# Fitting a minibinder to the copper chaperone PCu(A)C

How can a small protein hold a surface where flexible, greasy methionines lie among charged side chains and exposed backbone? It has to cover nonpolar atoms while making up for the water it strips from polar ones. That is the problem posed by this site on the copper chaperone PCu(A)C from Gammaproteobacteria.

Target sequence: MLKMFRLVMVLFAASYTALAGAADMGAMVMHPWVREAPPTAAALGAFMVLQNHGAKPLVLVGAESAAAGEVQLHRTVMADGMAKMIRQNSIEIPAGGQVEFKPGDYHLMLMKPKQVLKAGDKVGITLKFKDGSSLPATFEVRAGMAMPMNHGNMHSGH

Starting minibinder, 83 residues: EDIEEFLDAVEKGDGMVSIKKMIKFLKKQLKEGNDLKSLMEELEKAKVAAQAFVQFLADQADQGNPKDLKSLIKSLEKALAKQ

Structure prediction before any mutation:
Amino acid sequence: MLKMFRLVMVLFAASYTALAGAADMGAMVMHPWVREAPPTAAALGAFMVLQNHGAKPLVLVGAESAAAGEVQLHRTVMADGMAKMIRQNSIEIPAGGQVEFKPGDYHLMLMKPKQVLKAGDKVGITLKFKDGSSLPATFEVRAGMAMPMNHGNMHSGH
Amino acid sequence: EDIEEFLDAVEKGDGMVSIKKMIKFLKKQLKEGNDLKSLMEELEKAKVAAQAFVQFLADQADQGNPKDLKSLIKSLEKALAKQ
């Protein structure tokens, strides 16, 4: 801490308070869902749009859920004749920006599920950030298309 | 066997897999009488790389792609041709 910072803090004490209030509006989870999988699945995918309304970048470094033994960050990319299925150590969400977690891109992996999750079930997942903050969210389990379960015995127009 | 060989290649590639090799692998599974569900269940018993591959297959189905190996292979062939 520099003496220059103390001088700025004295002159902008109200401004500093206002910036702290803006930080309270930071990360938000939009459209959170978990892809339903067979009861024997060793992992399930989870998706969302993670928004950062704050003034500083947020760095997602992990997540936890009581419904899983571990939650990992992953990304899938298809480019240049390659499929890239890589675990991520962290994912940065720019200040004022967002990152979409969707099938074929970023996703959470719920490893070693502790219970069978069916469409309509709710799963609590708490996001962990590099700055030590956390963000709990409730994800809804939805039926996926990967394993047709008599979903009208047709291609569903997809 | 073929599954172990393919997963070894996925692991050595640090999660990066040639789409052509993936198509070749899936065509062989189809020829051997395996279906997508059975293949994914067998892969679930393997390392983290196999679980990532299982999620990749599920992602392809969710993107409006196919419910069986034959249709999945065609979808991957189309994706490769566009690159």
């Amino acid at each position: 801490m520099l003496k220059m910072f103390r001088l700025v803090m004295v002159l902008f004490a109200a401004s500093y308070t206002a910036l702290a209030g803006a930080a309270d509006m930071g990360a938000m989870v939009m459209h959170p869902w978990v892809r339903e999988a067979p009861p024997t699945a060793a992992a399930l995918g989870a998706f969302m749009v993670l928004q950062n309304h704050g003034a500083k970048p947020l760095v997602l470094v992990g997540a936890e859920s009581a419904a899983a033994g571990e939650v990992q960050l992953h990304r899938t990319v298809m480019a240049d004749g390659m499929a890239k299925m890589i675990r991520q150590n962290s994912i940065e969400i720019p200040a004022g920006g967002q990152v979409e977690f969707k099938p074929g891109d970023y996703h959470l992996m719920l490893m070693k599920p502790k219970q069978v999750l069916k469409a309509g079930d709710k799963v609590g997942i708490t996001l962990k950030f590099k700055d030590g903050s956390s963000l709990p969210a409730t994800f809804e389990v939805r039926a996926g298309m990967a394993m047709p379960m008599n979903h009208g015995n047709m291609h569903s127009g997809h | 066997e073929d599954i172990e060989e393919f997963l070894d290649a996925v692991e050595k590639g640090d999660g990066m897999v040639s789409i052509k090799k993936m198509i070749k692998f899936l065509k062989k599974q189809l020829k051997e009488g395996n279906d997508l569900k059975s293949l994914m269940e067998e892969l679930e018993k393997a390392k983290v790389a196999a679980q990532a591959f299982v999620q990749f297959l599920a992602d392809q189905a969710d993107q409006g792609n196919p419910k069986d190996l034959k249709s999945l292979i065609k979808s991957l062939e189309k994706a490769l041709a566009k690159q």

All structures and binding effects here are computed predictions, not experimental measurements. Each step mutates the binder and is judged against the incumbent, the best design so far.

## The methionine-rich edge and the central helix

Problem 1. Binder Ile19 lies against target Met78 and Gly81 through Ala83, while binder Phe56 covers target Thr76, Met78, Ala83 and Met85. Say whether p.Ile19Tyr/p.Phe56Met raises predicted binding.

Solution. It doesn't; it lowers it. No reliable pose emerges, so contacts cannot explain the loss, and neither mutation can be blamed alone.

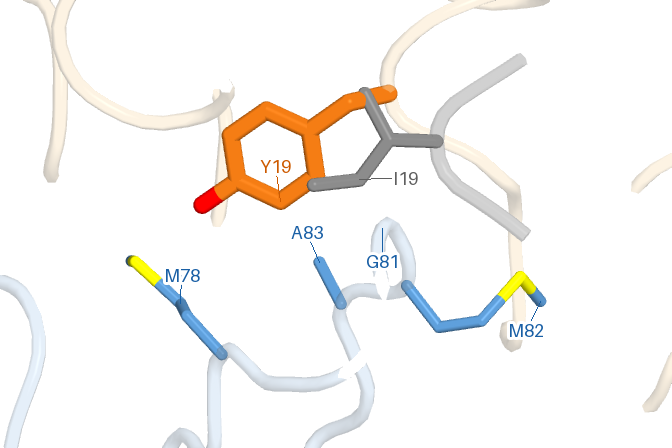
The p.Ile19Tyr site, with the old side chain gray, the new one orange, and target Met78, Gly81, Met82 and Ala83 blue. Here and below, any dashes link polar atoms that lie close in one sampled model; the discussion ignores those that don't recur across predictions.

Problem 2. Binder Val17, in a strand, makes a backbone hydrogen bond with target Ala83 and touches target Met85. Would p.Val17Ile strengthen the modelled grip?

Solution. No, predicted binding stays roughly where it was, and the incumbent stands. Ile17 loses the methionine contact but keeps the backbone bond, which may matter more.

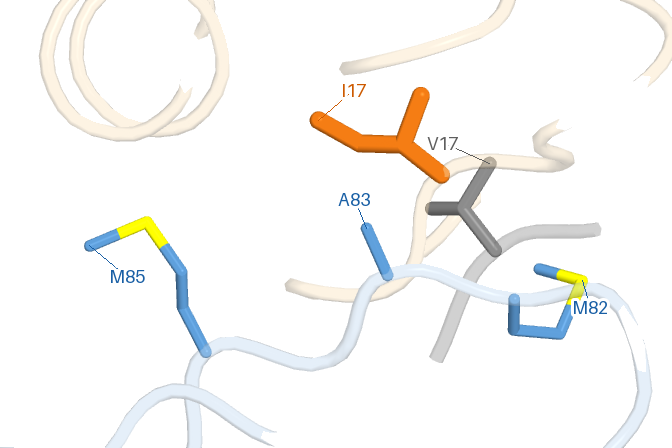
Mutation p.Val17Ile beside target Met82, Ala83 and Met85.

Problem 3. Binder Gln55, on the helix central to the interface, hydrogen-bonds to target Arg35 and the backbone of target Ala43 and Gly45, and touches target Met109. If p.Gln55Lys were made, would predicted binding suffer?

Solution. Yes, severely, and the binder can no longer be placed with confidence. An amide both donates and accepts hydrogen bonds; lysine only donates, and its charge probably repels the arginine.

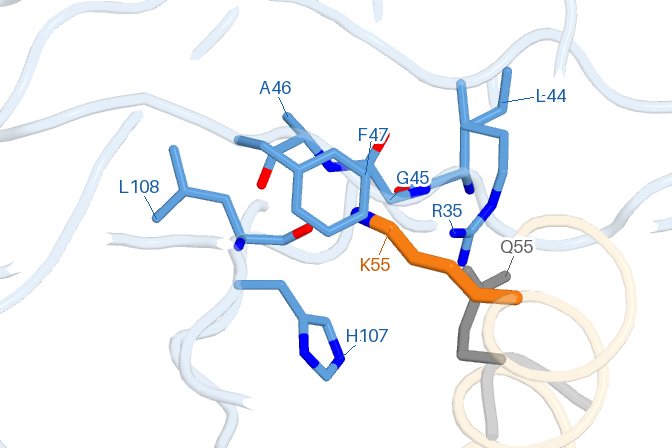
Mutation p.Gln55Lys laid onto the earlier pose, near target Arg35, Leu44, Gly45 and Phe47.

Problem 4. Binder Phe56 rests on target Thr76, Met78, Ala83 and Met85. Evaluate the effect of p.Phe56Tyr on computed affinity.

Solution. Computed affinity decreases sharply. There is no dependable pose to inspect, but the added hydroxyl may not fit this largely nonpolar patch.

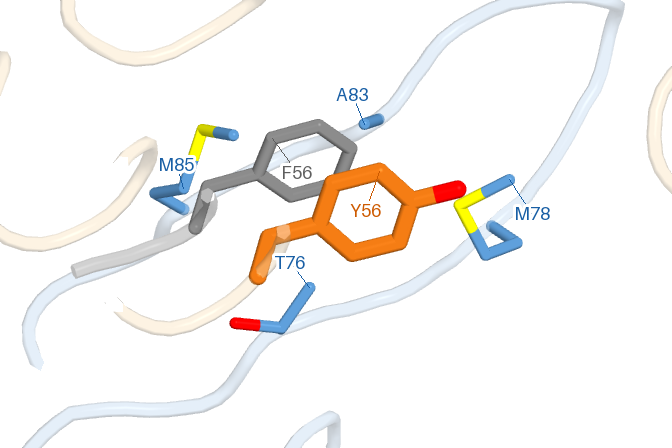
Mutation p.Phe56Tyr with target Thr76, Met78, Ala83 and Met85.

Problem 5. On the same helix, binder Phe53 meets target Met85, and binder Ala58 meets target Arg35. Is the p.Phe53Tyr/p.Ala58Leu variant predicted to be the better binder?

Solution. No, it is predicted to be far worse, and its placement is uncertain. A buried hydroxyl or crowding of the arginine could be responsible.

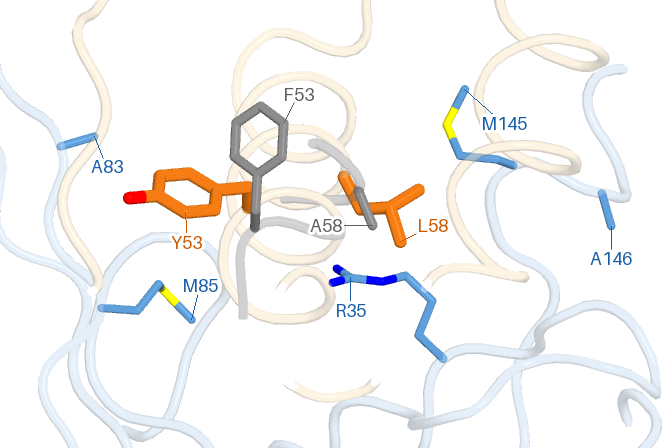
Mutations p.Phe53Tyr/p.Ala58Leu near target Arg35, Met85 and Met145.

Problem 6. Binder Asp59 forms a salt bridge with target Arg35, touches target Pro103 and Gly104, and hydrogen-bonds to that glycine's backbone. Say whether p.Asp59Glu raises predicted binding.

Solution. It doesn't; it lowers it. Glu59 still touches the proline but bonds instead to target Thr76 and His107. The extra methylene apparently carries the carboxylate past its better partners.

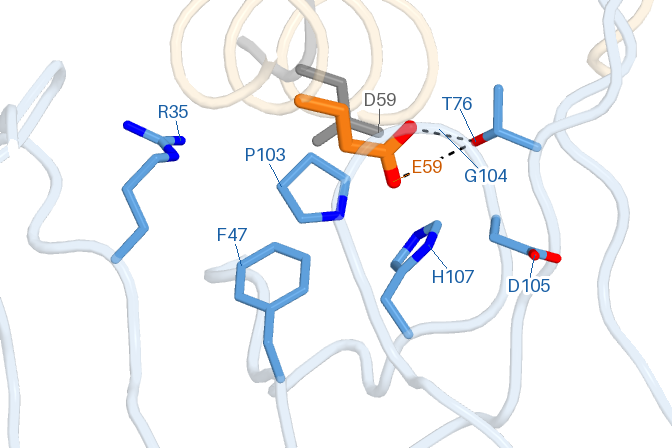
Mutation p.Asp59Glu among target Arg35, Thr76, Pro103, Gly104 and His107.

## The rim and the neighboring helix

Problem 7. Binder Gln60, on the central helix, only grazes target Met78. Would p.Gln60Leu strengthen the modelled grip?

Solution. Yes, it strengthens predicted binding, and this variant becomes the incumbent. Leu60 also just grazes the methionine, which binder Ala79 now contacts, while binder Val17 and Asp62 lose some packing. A nonpolar neighbor may suit methionine better, though the direct contact explains little.

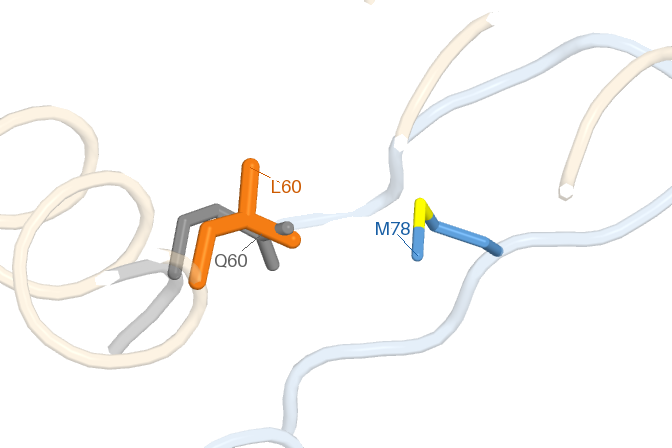
Mutation p.Gln60Leu beside target Met78.

Problem 8. Binder Glu44, on the neighboring helix, touches target Ala41; binder Pro66, in a loop, has no lasting target contact. If p.Glu44Ala/p.Pro66Ala were made, would predicted binding suffer?

Solution. No, it would improve, and both mutations join Leu60 in the incumbent. Ala44 nestles against target Pro38 and Ala41, and Ala66 brushes target Met145 and Ala146. Removing a charge near nonpolar residues could help, as could freeing the loop; this step cannot separate them.

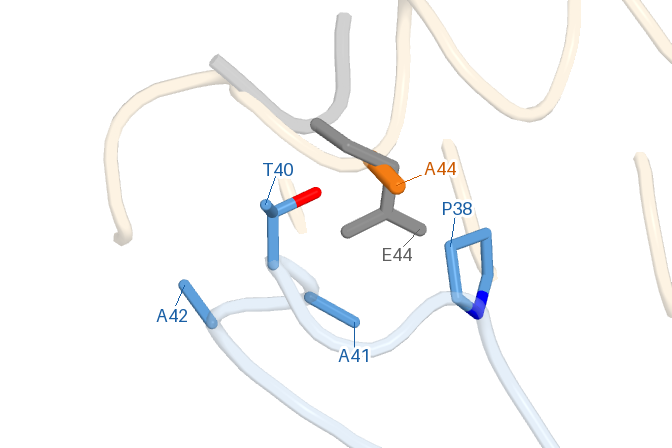
Mutation p.Glu44Ala facing target Pro38, Thr40, Ala41 and Ala42.

Problem 9. Binder Lys37 skims target Ala146 and Pro148; binder Gln63 touches target Pro103 and hydrogen-bonds to its backbone. Evaluate the effect of p.Lys37Phe/p.Gln63His on computed affinity.

Solution. Computed affinity decreases. Phe37 lies on target Met147 and Pro148, and His63 keeps the hydrogen bond, but binder Gly15 and Val17 lose hold of target Met85. The new packing may come at the expense of that edge.

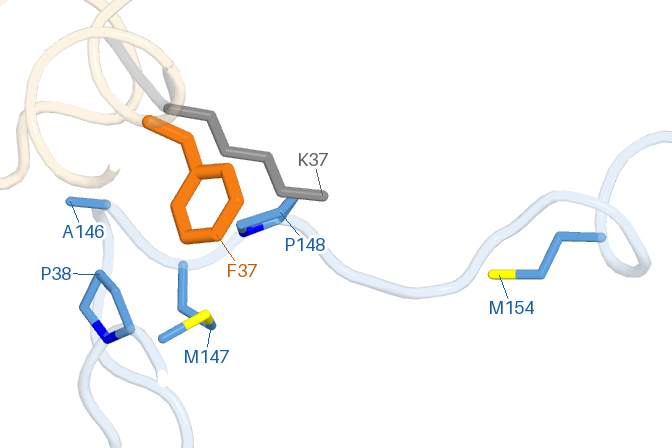
Mutation p.Lys37Phe near target Pro38, Ala146, Met147 and Pro148.

## The helical face

Problem 10. Binder Glu1 makes no steady target contact, while binder Phe56 covers target Thr76, Met78, Ala83 and Met85. Is the p.Glu1Met/p.Phe56His variant predicted to be the better binder?

Solution. No, it is predicted to be comparable and is not kept. Met1 remains unengaged. His56 retains much of the packing and hydrogen-bonds to the backbone of target Lys84, although binder Gly15 loses its backbone bond. A compact ring seems to fit where the longer tyrosine does not.

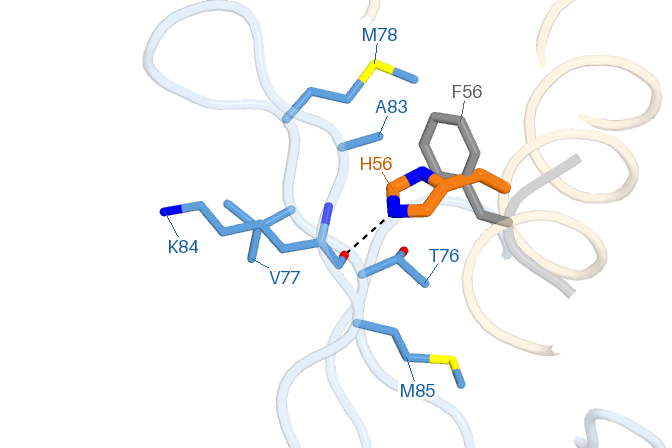
Mutation p.Phe56His with target Thr76, Met78, Ala83, Lys84 and Met85.

Problem 11. Binder Asp59 bonds to target Arg35 and Gly104; binder Ala66 lightly touches target Met145 and Ala146. Say whether p.Asp59Glu/p.Ala66Pro raises predicted binding.

Solution. It doesn't; it lowers it greatly. Glu59 loses both bonds, Pro66 has no steady contact, and binder Gln55 loses a hydrogen bond to the arginine. As in step 6, glutamate seems too long; restoring proline may add to the cost.

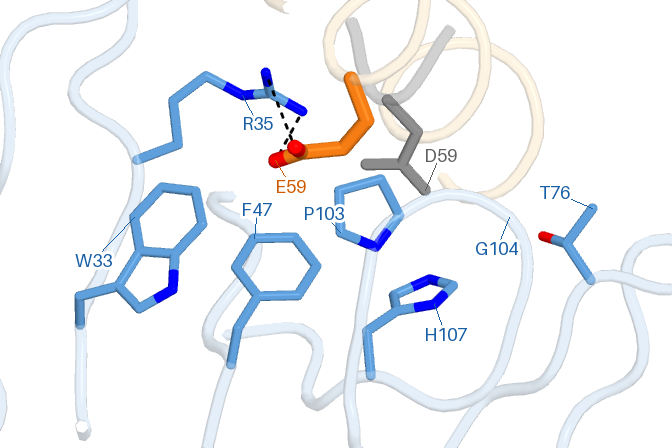
Mutation p.Asp59Glu near target Trp33, Arg35, Pro103 and Gly104.

Problem 12. Binder Lys45 just reaches target Thr40. Would p.Lys45Glu strengthen the modelled grip?

Solution. No, predicted binding hardly moves, and the incumbent stands. Glu45 sits more fully against the threonine, but charge appears to matter little beside this neutral residue.

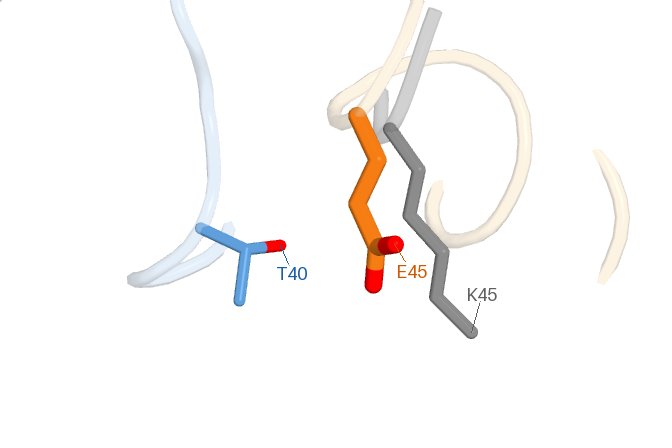
Mutation p.Lys45Glu beside target Thr40.

Problem 13. Binder Ala46, in a loop, grazes target Ala42; binder Gln51 rests on target Ala42 and Ala43. If p.Ala46Gln/p.Gln51His were made, would predicted binding suffer?

Solution. Yes, it would. Gln46 finds no steady partner, His51 trades target Ala42 for Met111, and binder Val48 leaves target Lys112. The rigid ring may follow this surface less well, though its effect is not isolated.

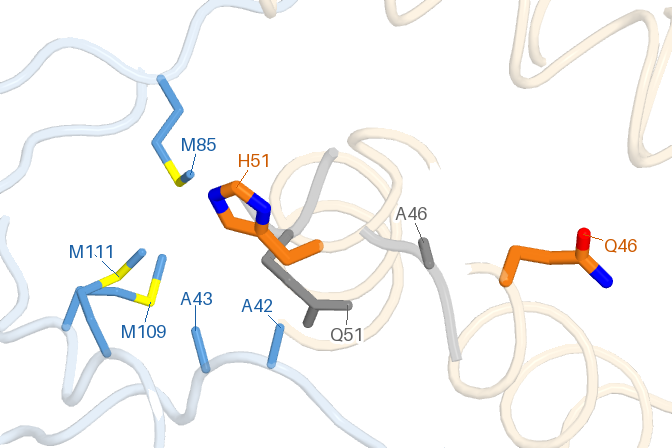
Mutations p.Ala46Gln/p.Gln51His near target Ala42, Ala43 and Met111.

Problem 14. Binder Gln51 contacts target Ala42 and Ala43, and binder Ala58 abuts target Arg35. Evaluate the effect of p.Gln51Glu/p.Ala58Met on computed affinity.

Solution. Computed affinity decreases steeply. Glu51 keeps the same neighbors and Met58 engages target Arg35 and Ala37, but binder Val48 loses target Met111 and Lys112. Burying a charge may be costly, or added bulk may shift the helix, which would also fit step 5.

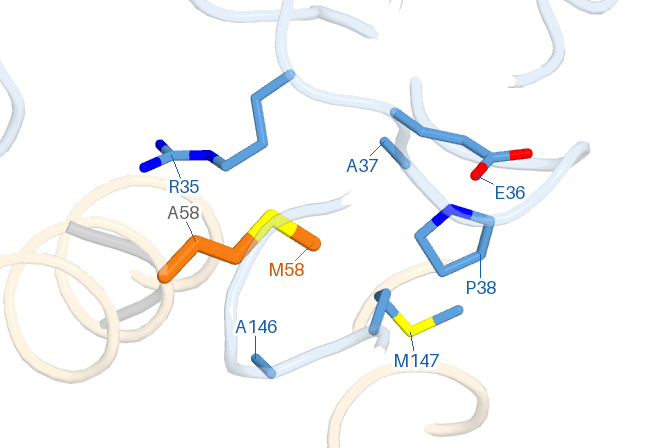
Mutation p.Ala58Met beside target Arg35, Glu36 and Ala37.

## The binder strand and an outer loop

Problem 15. Binder Val17 pairs its backbone with target Ala83 and touches target Met85; binder Asn65, in a loop, skims target Met145. Is the p.Val17Pro/p.Asn65Ala variant predicted to be the better binder?

Solution. No, it is predicted to be worse. Ala65 keeps the faint contact, but Pro17 only grazes target Met82, and the backbone bonds at binder positions 15 and 17 vanish. Proline lacks an amide hydrogen and probably disrupts strand pairing.

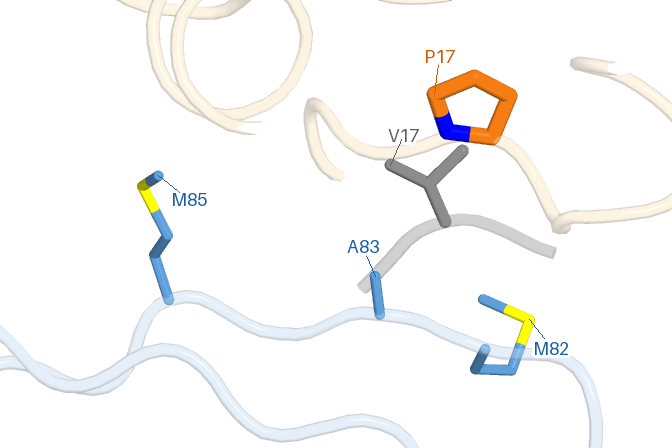
Mutation p.Val17Pro with target Met82, Ala83 and Met85.

Problem 16. Binder Met16 lies across target Met82 and Lys84; binder Lys67 brushes target Met145. Say whether p.Met16Val/p.Lys67Ser raises predicted binding.

Solution. It doesn't; predicted binding is flat, and neither mutation is kept. Both new residues preserve the old contacts, and valine's liking for strands may explain its tolerance.

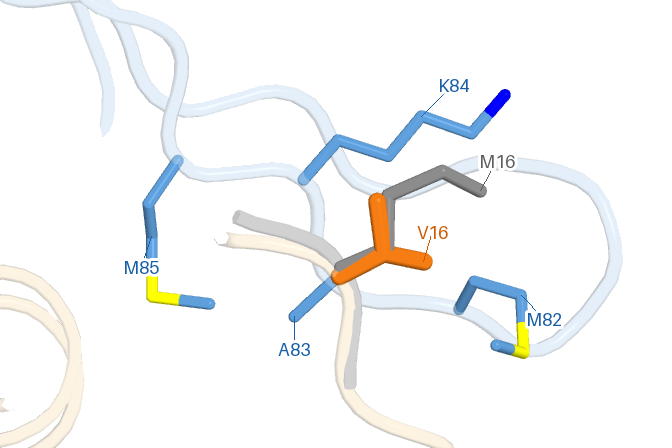
Mutation p.Met16Val along target Met82 through Met85.

Problem 17. Binder Val17 holds target Ala83 and Met85, and binder Asn65 just reaches target Met145. Would p.Val17Gly/p.Asn65Asp strengthen the modelled grip?

Solution. No, the modelled grip weakens greatly. Gly17 keeps its backbone bond, but both it and binder Gly15 lose target Met85. Glycine probably loosens the strand, though the new charge of Asp65, still barely in contact, may contribute.

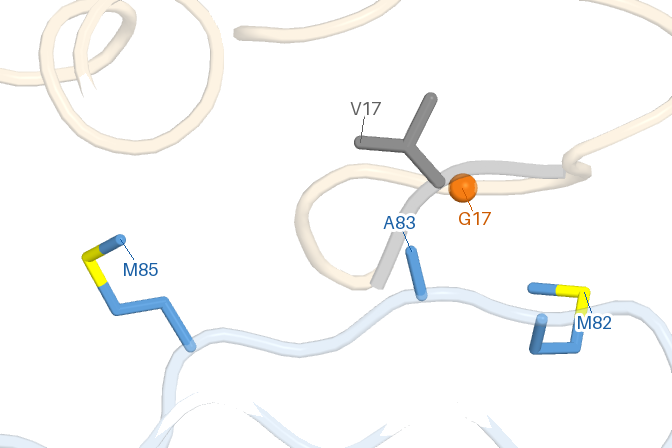
Mutation p.Val17Gly beside target Met82, Ala83 and Met85.

## The whole interface

The best design carries p.Glu44Ala/p.Gln60Leu/p.Pro66Ala. It is predicted to bind far better than the start, with a confidently modelled interface.

Final sequence: EDIEEFLDAVEKGDGMVSIKKMIKFLKKQLKEGNDLKSLMEELAKAKVAAQAFVQFLADLADQGNAKDLKSLIKSLEKALAKQ

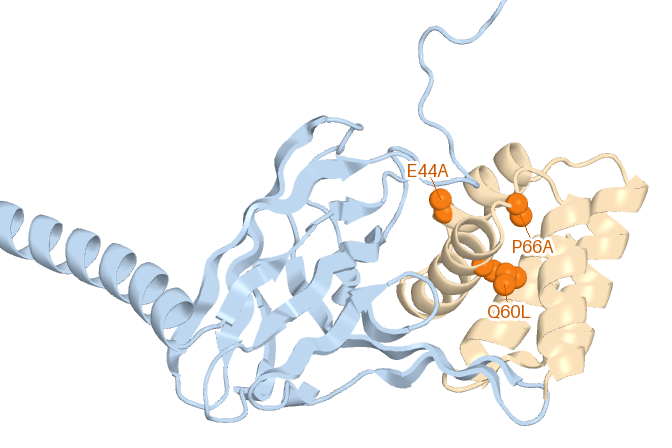
The final complex, with the target pale blue, the binder pale orange and side chains that differ from the start as orange spheres.

The predictions favor a precise polar center around target Arg35: an amide at binder position 55 and a short carboxylate at 59, accompanied by the untested salt bridge from binder Asp62. Beside it, they favor a compact ring at binder 56, either phenylalanine or histidine. Binder Gly15, Val17 and Ile19 supply backbone pairing, with valine or isoleucine suitable at 17. The gains come at the binder's rim, from leucine at 60 and from alanines introduced together at 44 and 66.

In the binder, the predictions disfavor lysine at 55, tyrosine at 56 and glutamate at 59. Less certainly, because these mutations come in pairs, they also disfavor bulk at 58, replacing Gln51, and proline or glycine at 17.